The surface this nanobody covered was mostly a spread of beta strands, rich in tyrosines, dotted with aliphatic side chains and lysines, and edged by loops. It belongs to a DUF3836 domain-containing protein from Bacteroides, and the sequence used may be just one domain of that protein. Every structure and outcome here is a computed prediction, and none came from an assay.

The target: YKVKEGKYLERHLQYNYTHDEKGRVSAKEILKWNQDNSRFEKQYCLNFSYTDNEVNVEYLAWNSKAGDYTNVKAKAVYQMNENGMNYMAYNWNEKNNSWNLVAEHNATNWNNALLANR

The starting nanobody: QVQLQESGGGLVQAGGSLTLSCAVSGLTFDLDGMGWFRQAPGKEREFVAAILLILGLIYYTDSVKGRFTISRDNAKNTVFLQMNSLKPEDTAVYYCAADTALKIDETRELDGYDYWGQGTQVTVSS

Computed backbone of the complex, before any changes:
């Protein structure tokens, strides 16, 4: 059940997916309904890139001043091997203009719905 | 219908440990993030910890850093909060929250999450 009079807390989201030539997800764009402007407004984008054994995911915030996704805030690297998956997460360090590794894990499962086989 | 169910709460003495879990059911879309919030009597609900499920980034409020650990079970839609070195001020109802499109800038905000559990009580006695 939803209240549609603008008093409910449900998020109005629009998801735009882009696929590469092999049918894999290459971008996921998130827009949010802005009641004041009566339109969907860009929020952030996840960019996916694939090599033989890696999936790289970048988080880019919308830069409304530039009219583009210029603010790379974070990324994750998923490395697949015969024993499972290695995972690294990074935050962008604006001061040093460099990536800081902030998480690292090994996993035996892989959620491939959005990352690999699409 | 998406449902979040917390478990693992209870009464523990100061210095003790508890592990909370949050199981998600009824979901037809992938989650993007999950978090833990808490509410002590007479206070507002406050951020405790969050994990971005695609990016894997983890955030904590300062008062729990080094004591609490958020983690996930990759085989199931389940997130855990390991709470060590508990203090009486950690006493609260702990709520699990989840979202399908969680902005990095909103990971600490109530408004960042559309789905909520009913809460589990944690009581830390001195």
């Amino acid at each position: 059940y939803k209240v549609k009079e603008g008093k409910y807390l449900e998020r109005h989201l629009q998801y735009n997916y882009t696929h590469d030539e092999k049918g894999r997800v290459s971008a996921k764009e998130i827009l949010k309904w802005n009641q004041d402007n009566s339109r969907f407004e860009k929020q952030y984008c996840l960019n996916f890139s694939y090599t033989d054994n890696e999936v790289n995911v970048e988080y880019l915030a919308w830069n409304s001043k530039a009219g583009d996704y210029t603010n790379v805030k974070a990324k994750a690297v998923y490395q697949m091997n015969e024993n499972g998956m290695n995972y690294m997460a990074y935050n962008w360090n604006e001061k040093n203009n460099s990536w800081n590794l902030v998480a690292e894990h090994n996993a035996t499962n892989w959620n491939n719905a959005l990352l690999a086989n699409r | 219908q998406v449902q979040l169910q917390e478990s693992g709460g209870g009464l523990v003495q100061a210095g003790g440990s508890l592990t909370l879990s949050c199981a998600v059911s009824g979901l037809t879309f992938d989650l993007d993030g999950m978090g833990w919030f808490r509410q002590a009597p007479g206070k507002e609900r406050e951020f405790v910890a969050a994990i971005l499920l695609i990016l894997g980034l983890i955030y904590y409020t300062d008062s729990v850093k080094g004591r609490f650990t958020i983690s996930r079970d990759n085989a199931k839609n389940t997130v855990f909060l390991q709470m060590n070195s508990l203090k009486p001020e950690d006493t609260a109802v702990y709520y699990c929250a989840a979202d399908t499109a969680l902005k990095i800038d909103e990971t600490r905000e109530l408004d960042g999450y559309d789905y909520w559990g009913q809460g589990t009580q944690v009581t830390v006695s001195s």

Residues are numbered sequentially along each chain, without an antibody numbering scheme. A script chose the edits, all in the binder's CDR2 and CDR3 loops. Each design was built on the best one so far, called the reference, and compared with it.

The first design was L102I+K103D, in CDR3. L102 hydrogen bonded through its backbone to the target's Y44, while K103 lay against that tyrosine and bonded to the target's Q43. The pair was predicted to improve binding and became the reference. I102 kept the backbone bond, and D103 stayed against Y44 but now bonded to the target's Y59. Elsewhere, binder D105 gained a salt bridge to target K73, and binder D32 lost its bond to Y44. An acid may suit this lysine-rich surface better, though neither edit was tested alone.

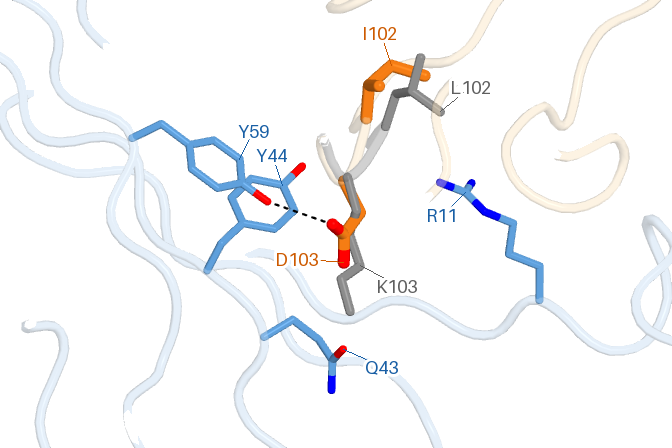
K103D and L102I near the target's R11, Q43, Y44 and Y59, with old side chains in gray, new ones in orange and target residues in blue. Each close-up shows one of several predicted models, with close polar atoms joined by dashes; only those that persist from model to model count as bonds in the text.

E106Y+D111Q replaced two CDR3 acids. E106 formed a salt bridge with the target's K32, and the backbone of D111 bonded to the target's R11. Predicted affinity fell. Neither new residue held a steady contact, and binder D103 stopped resting against target Y44. Removing two negative charges beside basic partners probably loosened the loop.

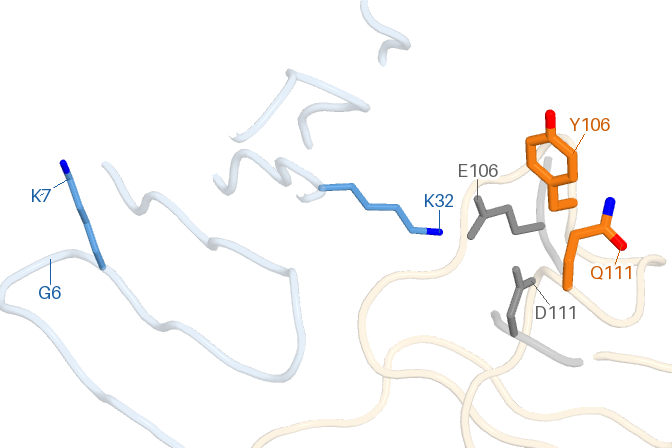
D111Q and E106Y with the target's G6, K7 and K32.

L55T+G112I+D114A involved both loops. L55, in CDR2, sat against the target's Y59 and K75. In CDR3, G112 made a backbone bond to the target's R11, and D114 leaned on that arginine and formed a salt bridge with it. This design scored far below the reference, and no binding pose could be predicted with confidence. A smaller, more polar residue at 55, a stiffer backbone at 112 and the missing charge at 114 could each have contributed.

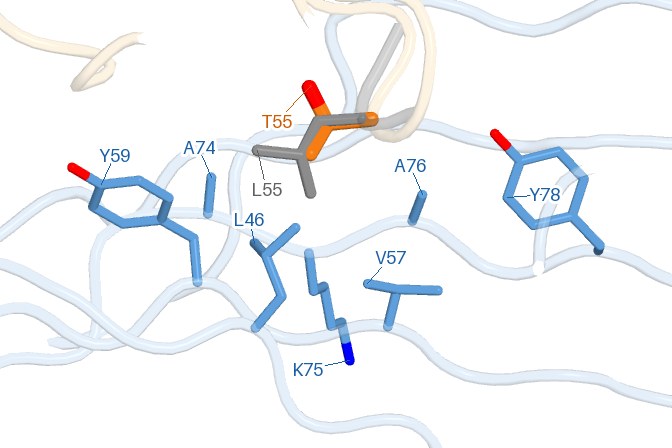
L55T, laid onto the earlier design's pose, among target residues including L46, V57, Y59 and K75.

In L53F+D105A, the CDR2 leucine only grazed the target's Y78 and W110, while the CDR3 aspartate paired with the target's K73. The design was predicted to bind far worse. Its placement was too uncertain to read contacts from. Alanine cannot make the salt bridge, but a change in loop shape from either edit is also a possible cause.

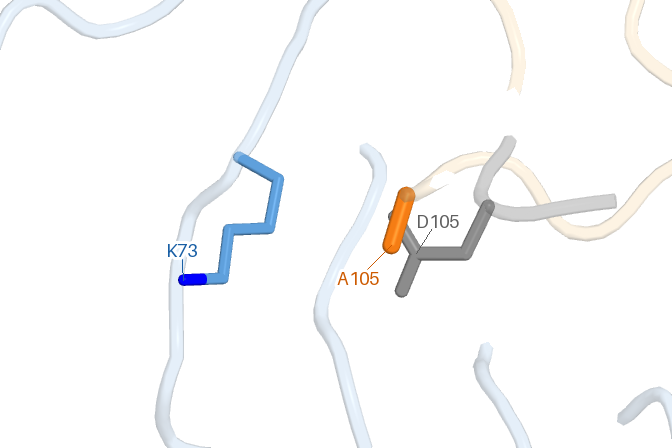
D105A beside the target's K73.

A101W+D103W+I104L changed the middle of CDR3. A101 nestled against the target's Y15 and I30, with a backbone bond to its R11. D103 touched the target's Y44 and bonded to its Y59, which I104 also engaged through both packing and a backbone bond. Predicted affinity dropped sharply, leaving no reliable pose. Two tryptophans were probably too much bulk for a stretch that lay so close to the target.

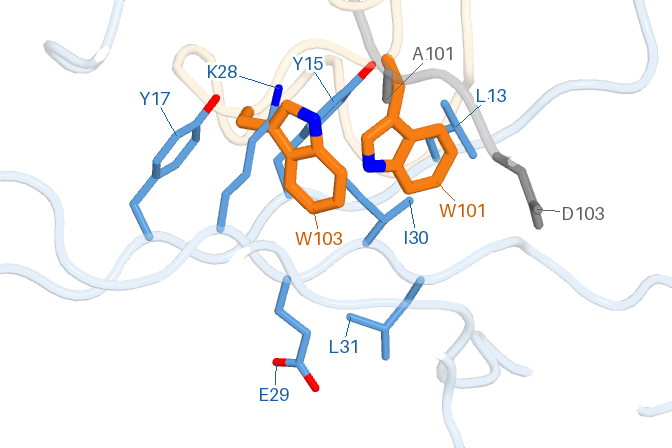
A101W and D103W, laid onto the earlier design's pose, with target residues including L13, Y15, K28 and I30.

Next came L53P+L55I+I104L. L53 was in light contact with the target's Y78 and W110, L55 rested on its Y59 and K75, and I104 lay against and bonded to Y59. The combination was predicted to be strongly deleterious, and the binder had no convincing placement. Two of these edits merely swap isomers, so proline is a natural suspect: it restricts the backbone and removes a hydrogen bond donor just before the CDR2 contacts.

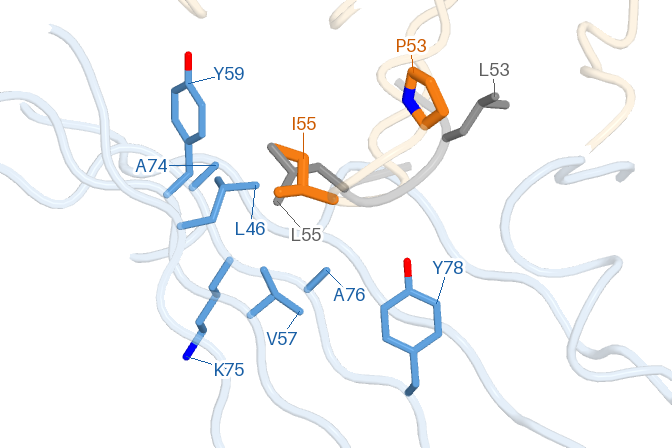
L55I and L53P with target residues including V57, Y59, K75 and Y78.

A101L+Y113H altered the alanine tucked against the target's Y15 and I30, along with a tyrosine that brushed the target's R11. It scored far below the reference, with no trustworthy pose. Since Y113 touched so little, crowding at 101 seems the likelier explanation, in line with the tryptophan tried there.

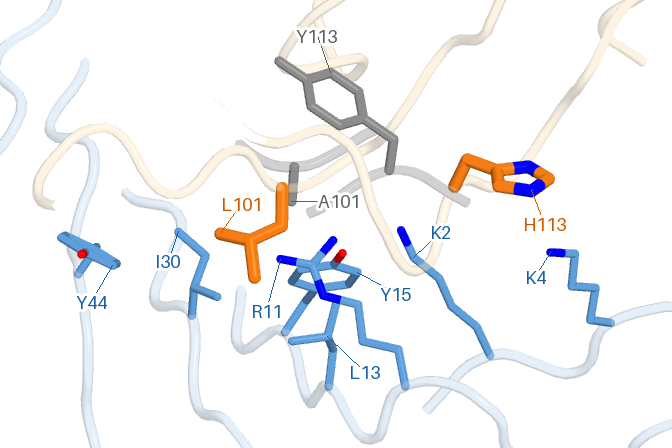
A101L and Y113H with target residues including R11, L13, Y15 and I30.

L55I+D103E made two conservative swaps, at the leucine lying on the target's Y59 and K75 and the aspartate that touched its Y44 and bonded to Y59. They were predicted to impair binding. I55 reached the target's V57, Y59, A74 and K75, with a backbone bond to Y87, and binder D32 regained its bond to Y44. E103 lay against the target's Q43 and Y44 but no longer bonded to Y59. The longer acid may have overshot that tyrosine, and the added contacts evidently did not compensate.

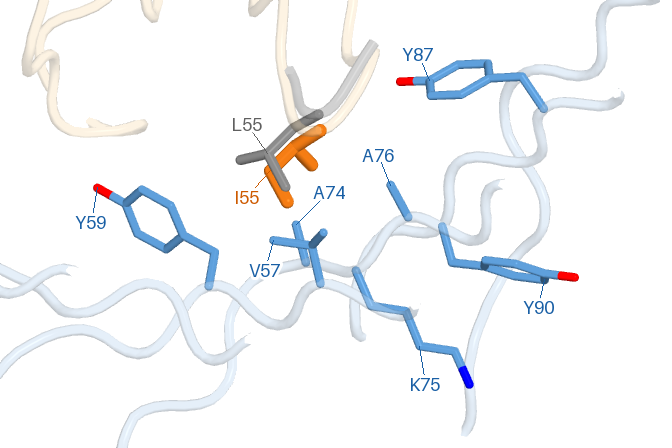
L55I among target residues including V57, Y59, A74, K75 and Y87.

T100D+I104L+D111N edited three hydrogen-bonding positions in CDR3. T100 bonded to the target's Y15 and, through its backbone, to K28. The backbones of I104 and D111 bonded to the target's Y59 and R11, respectively. Predicted affinity rose, and this became the reference. All those bonds survived, and D100 also pressed against Y15, which may explain some of the gain. Binder D105 lost its salt bridge to target K73, so that pairing appeared dispensable. I104L had featured in two poor designs, and its presence here suggests that their other edits were responsible.

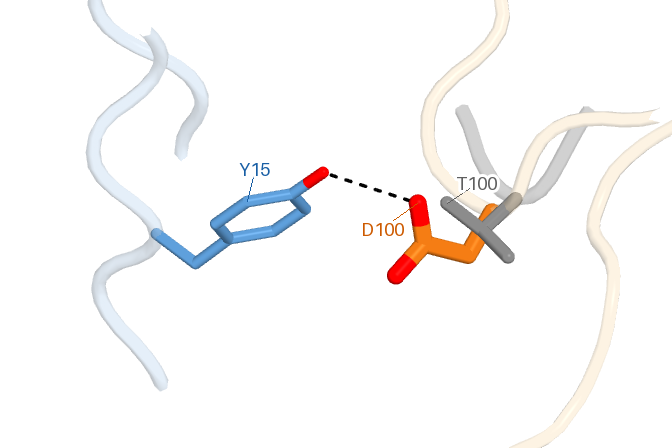
T100D beside the target's Y15.

D100R+Y113K+D114P followed. D100 engaged the target's Y15 and K28, Y113 skimmed its R11, and D114 formed a salt bridge with R11. The design was predicted to bind far worse, and no dependable pose emerged. Trading two acids for two bases and a proline probably set the loop against the target's own positive charges, and may have distorted it too.

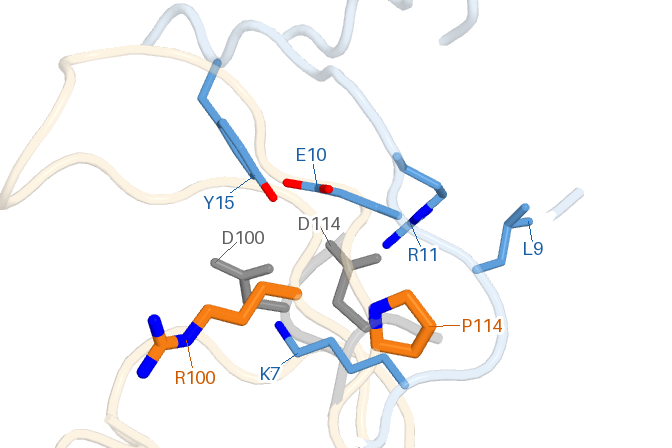
D114P and D100R, laid onto the earlier design's pose, with target residues including K7, R11 and Y15.

In L55R+L57W+L110Q, L55 began against the target's L46, Y59 and K75. Its CDR2 neighbor L57 made only glancing contacts around the target's A74 and A89, and L110 in CDR3 had no lasting partner. The result scored far below the reference. The binder shifted, with R55 against the target's Y59 and A74, W57 against V72, and both bonded to N91, while Q110 remained free. Other contacts appeared, but binder I54 lost its backbone bond to target Y78, and D103 lost both its tyrosine partners. The larger CDR2 side chains seem to have displaced the original fit.

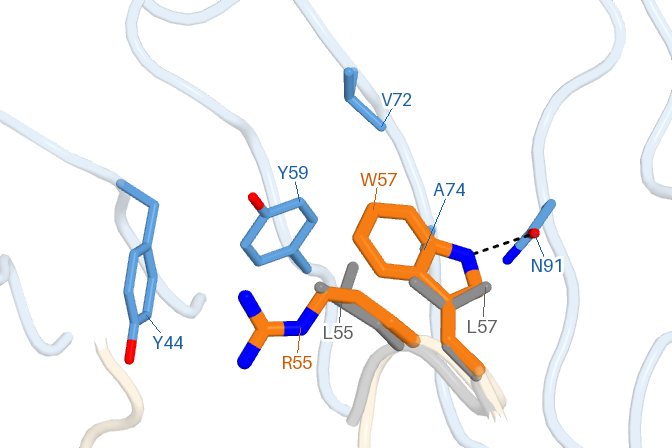
L55R and L57W, with the old binder laid onto the new pose, near the target's Y59, V72, A74 and N91.

A101D+N111E+D114S changed three residues that all contacted the target's R11, the first two through backbone bonds and the third through a salt bridge. A101 also sat against the target's Y15 and I30. Predicted affinity fell steeply. The binder adopted a different pose, in which D101 paired with the target's K32 and neither E111 nor S114 had a stable contact. A charge probably fitted poorly in alanine's snug spot, and one new salt bridge did not replace the hold on R11.

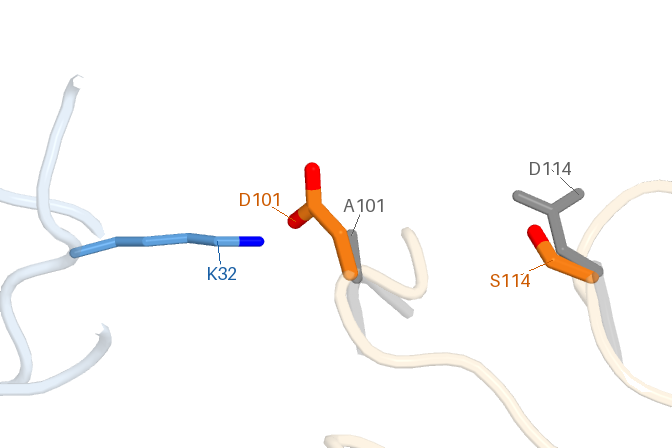
A101D and D114S, with the old binder laid onto the new pose, and the target's K32.

For L53F+L55F+D114N, the old contacts were a light touch from L53 on the target's Y78 and N112, the packing of L55 against its L46, Y59 and K75, and the salt bridge from D114 to its R11. The edits were predicted to be deleterious. The pose shifted, with F53 still peripheral and F55 spreading further across the strands to the target's V57, E58, A74 and A76. N114 kept a hydrogen bond to R11 but could not pair with its charge. That loss, or the shift itself, may have outweighed the broader packing.

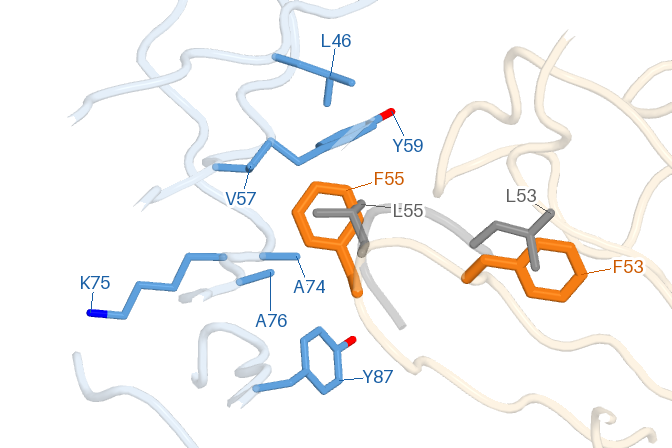
L55F and L53F with target residues including L46, V57, Y59, K75 and Y87.

L110A+N111D shortened a leucine with no steady target contact and restored the starting aspartate at 111, where asparagine's backbone bonded to the target's R11. The design scored below the reference. A110 was equally unengaged, D111 kept the bond, and the binder's framework residue R72 gained a contact with target W110. These contacts do not explain the decline.

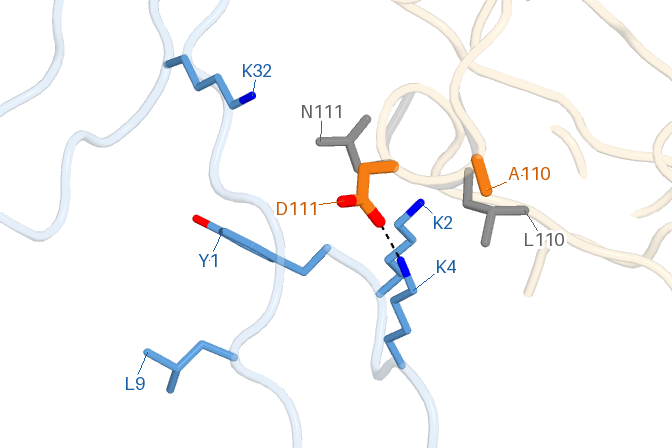
N111D and L110A with target residues including K2, K4, L9 and K32.

I54N+D114G edited one contact in each loop. I54 lay against the target's L46 and V57 and made a backbone bond to its Y78, while D114 paired with its R11. The pair was predicted to impair binding severely, and the binder could not be placed reliably. Putting an amide on a greasy patch while deleting a salt bridge probably weakened two separate anchors.

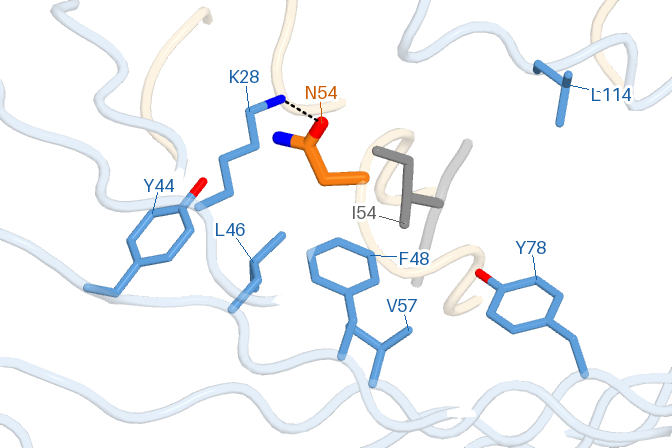
I54N among target residues including L46, F48, V57 and Y78.

L52H+L110R replaced a leucine in each loop, neither of which held a steady contact with the target. This design was predicted to bind better and became the reference. H52 still had no partner, and R110 came close to the target's K7, a like charge that would ordinarily be unfavorable. Binder R72 met target W110, but it had also done so in the lower-scoring L110A+N111D. The contacts leave this gain unexplained.

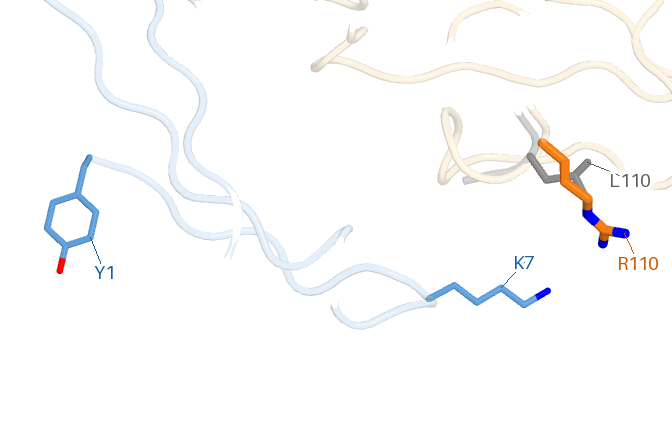
L110R near the target's Y1 and K7.

L55Q+D105N changed the leucine seated on the target's L46, V57, Y59 and K75, plus an aspartate that by then had no regular partner. Predicted affinity fell a long way, with no credible pose. Losing the leucine's hydrophobic fit is the likelier cause, although D105 may have helped through its charge or by shaping the loop.

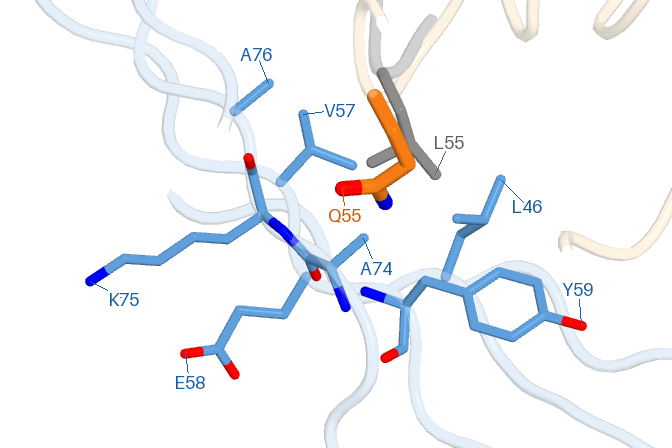
L55Q, laid onto the earlier design's pose, among target residues including L46, V57, Y59 and K75.

The best design overall was therefore the one that added L52H+L110R. It carried L52H+T100D+L102I+K103D+I104L+L110R+D111N, scored far above the starting nanobody, and had a confidently predicted interface.

Its sequence: QVQLQESGGGLVQAGGSLTLSCAVSGLTFDLDGMGWFRQAPGKEREFVAAIHLILGLIYYTDSVKGRFTISRDNAKNTVFLQMNSLKPEDTAVYYCAADDAIDLDETRERNGYDYWGQGTQVTVSS

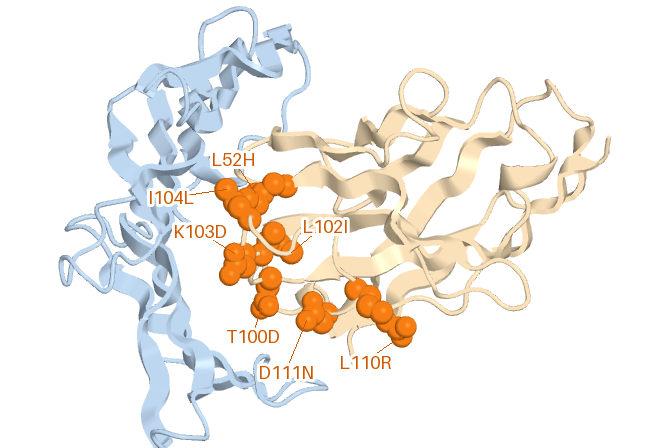
The final complex, with the target in pale blue, the binder in pale orange and the side chains that differ from the start as orange spheres.

On this target, the predictions favor medium-sized aliphatic side chains in CDR2. Binder I54 covered the target's F48 and V57, and L55 covered its L46, V57, Y59 and K75, while the backbones of binder residues 54 and 56 bonded to the target's Y78 and Y87. Every design that replaced I54 or L55 scored lower, even when it added contacts.

In CDR3, they favor a small alanine at 101 against the target's Y15 and I30, with short acids nearby: D100 for the target's Y15 and D103 for its Y44 and Y59. Aliphatic residues at 102 and 104 kept backbone bonds to those last two tyrosines. Further binder acids met the target's positive charges, with D99 and D114 at R11, E106 at K32 and CDR1's D32 at K28. At the edge, binder N111 rested on target Y8, and framework residues R72 and N74 on target W110.

The predictions argue against bulk or charge at 101, polar residues at 54 and 55, prolines in the contacting loops, and removal of the acid at 114. Because edits always came in groups, these are patterns across designs, and the contribution of any single edit remains an inference.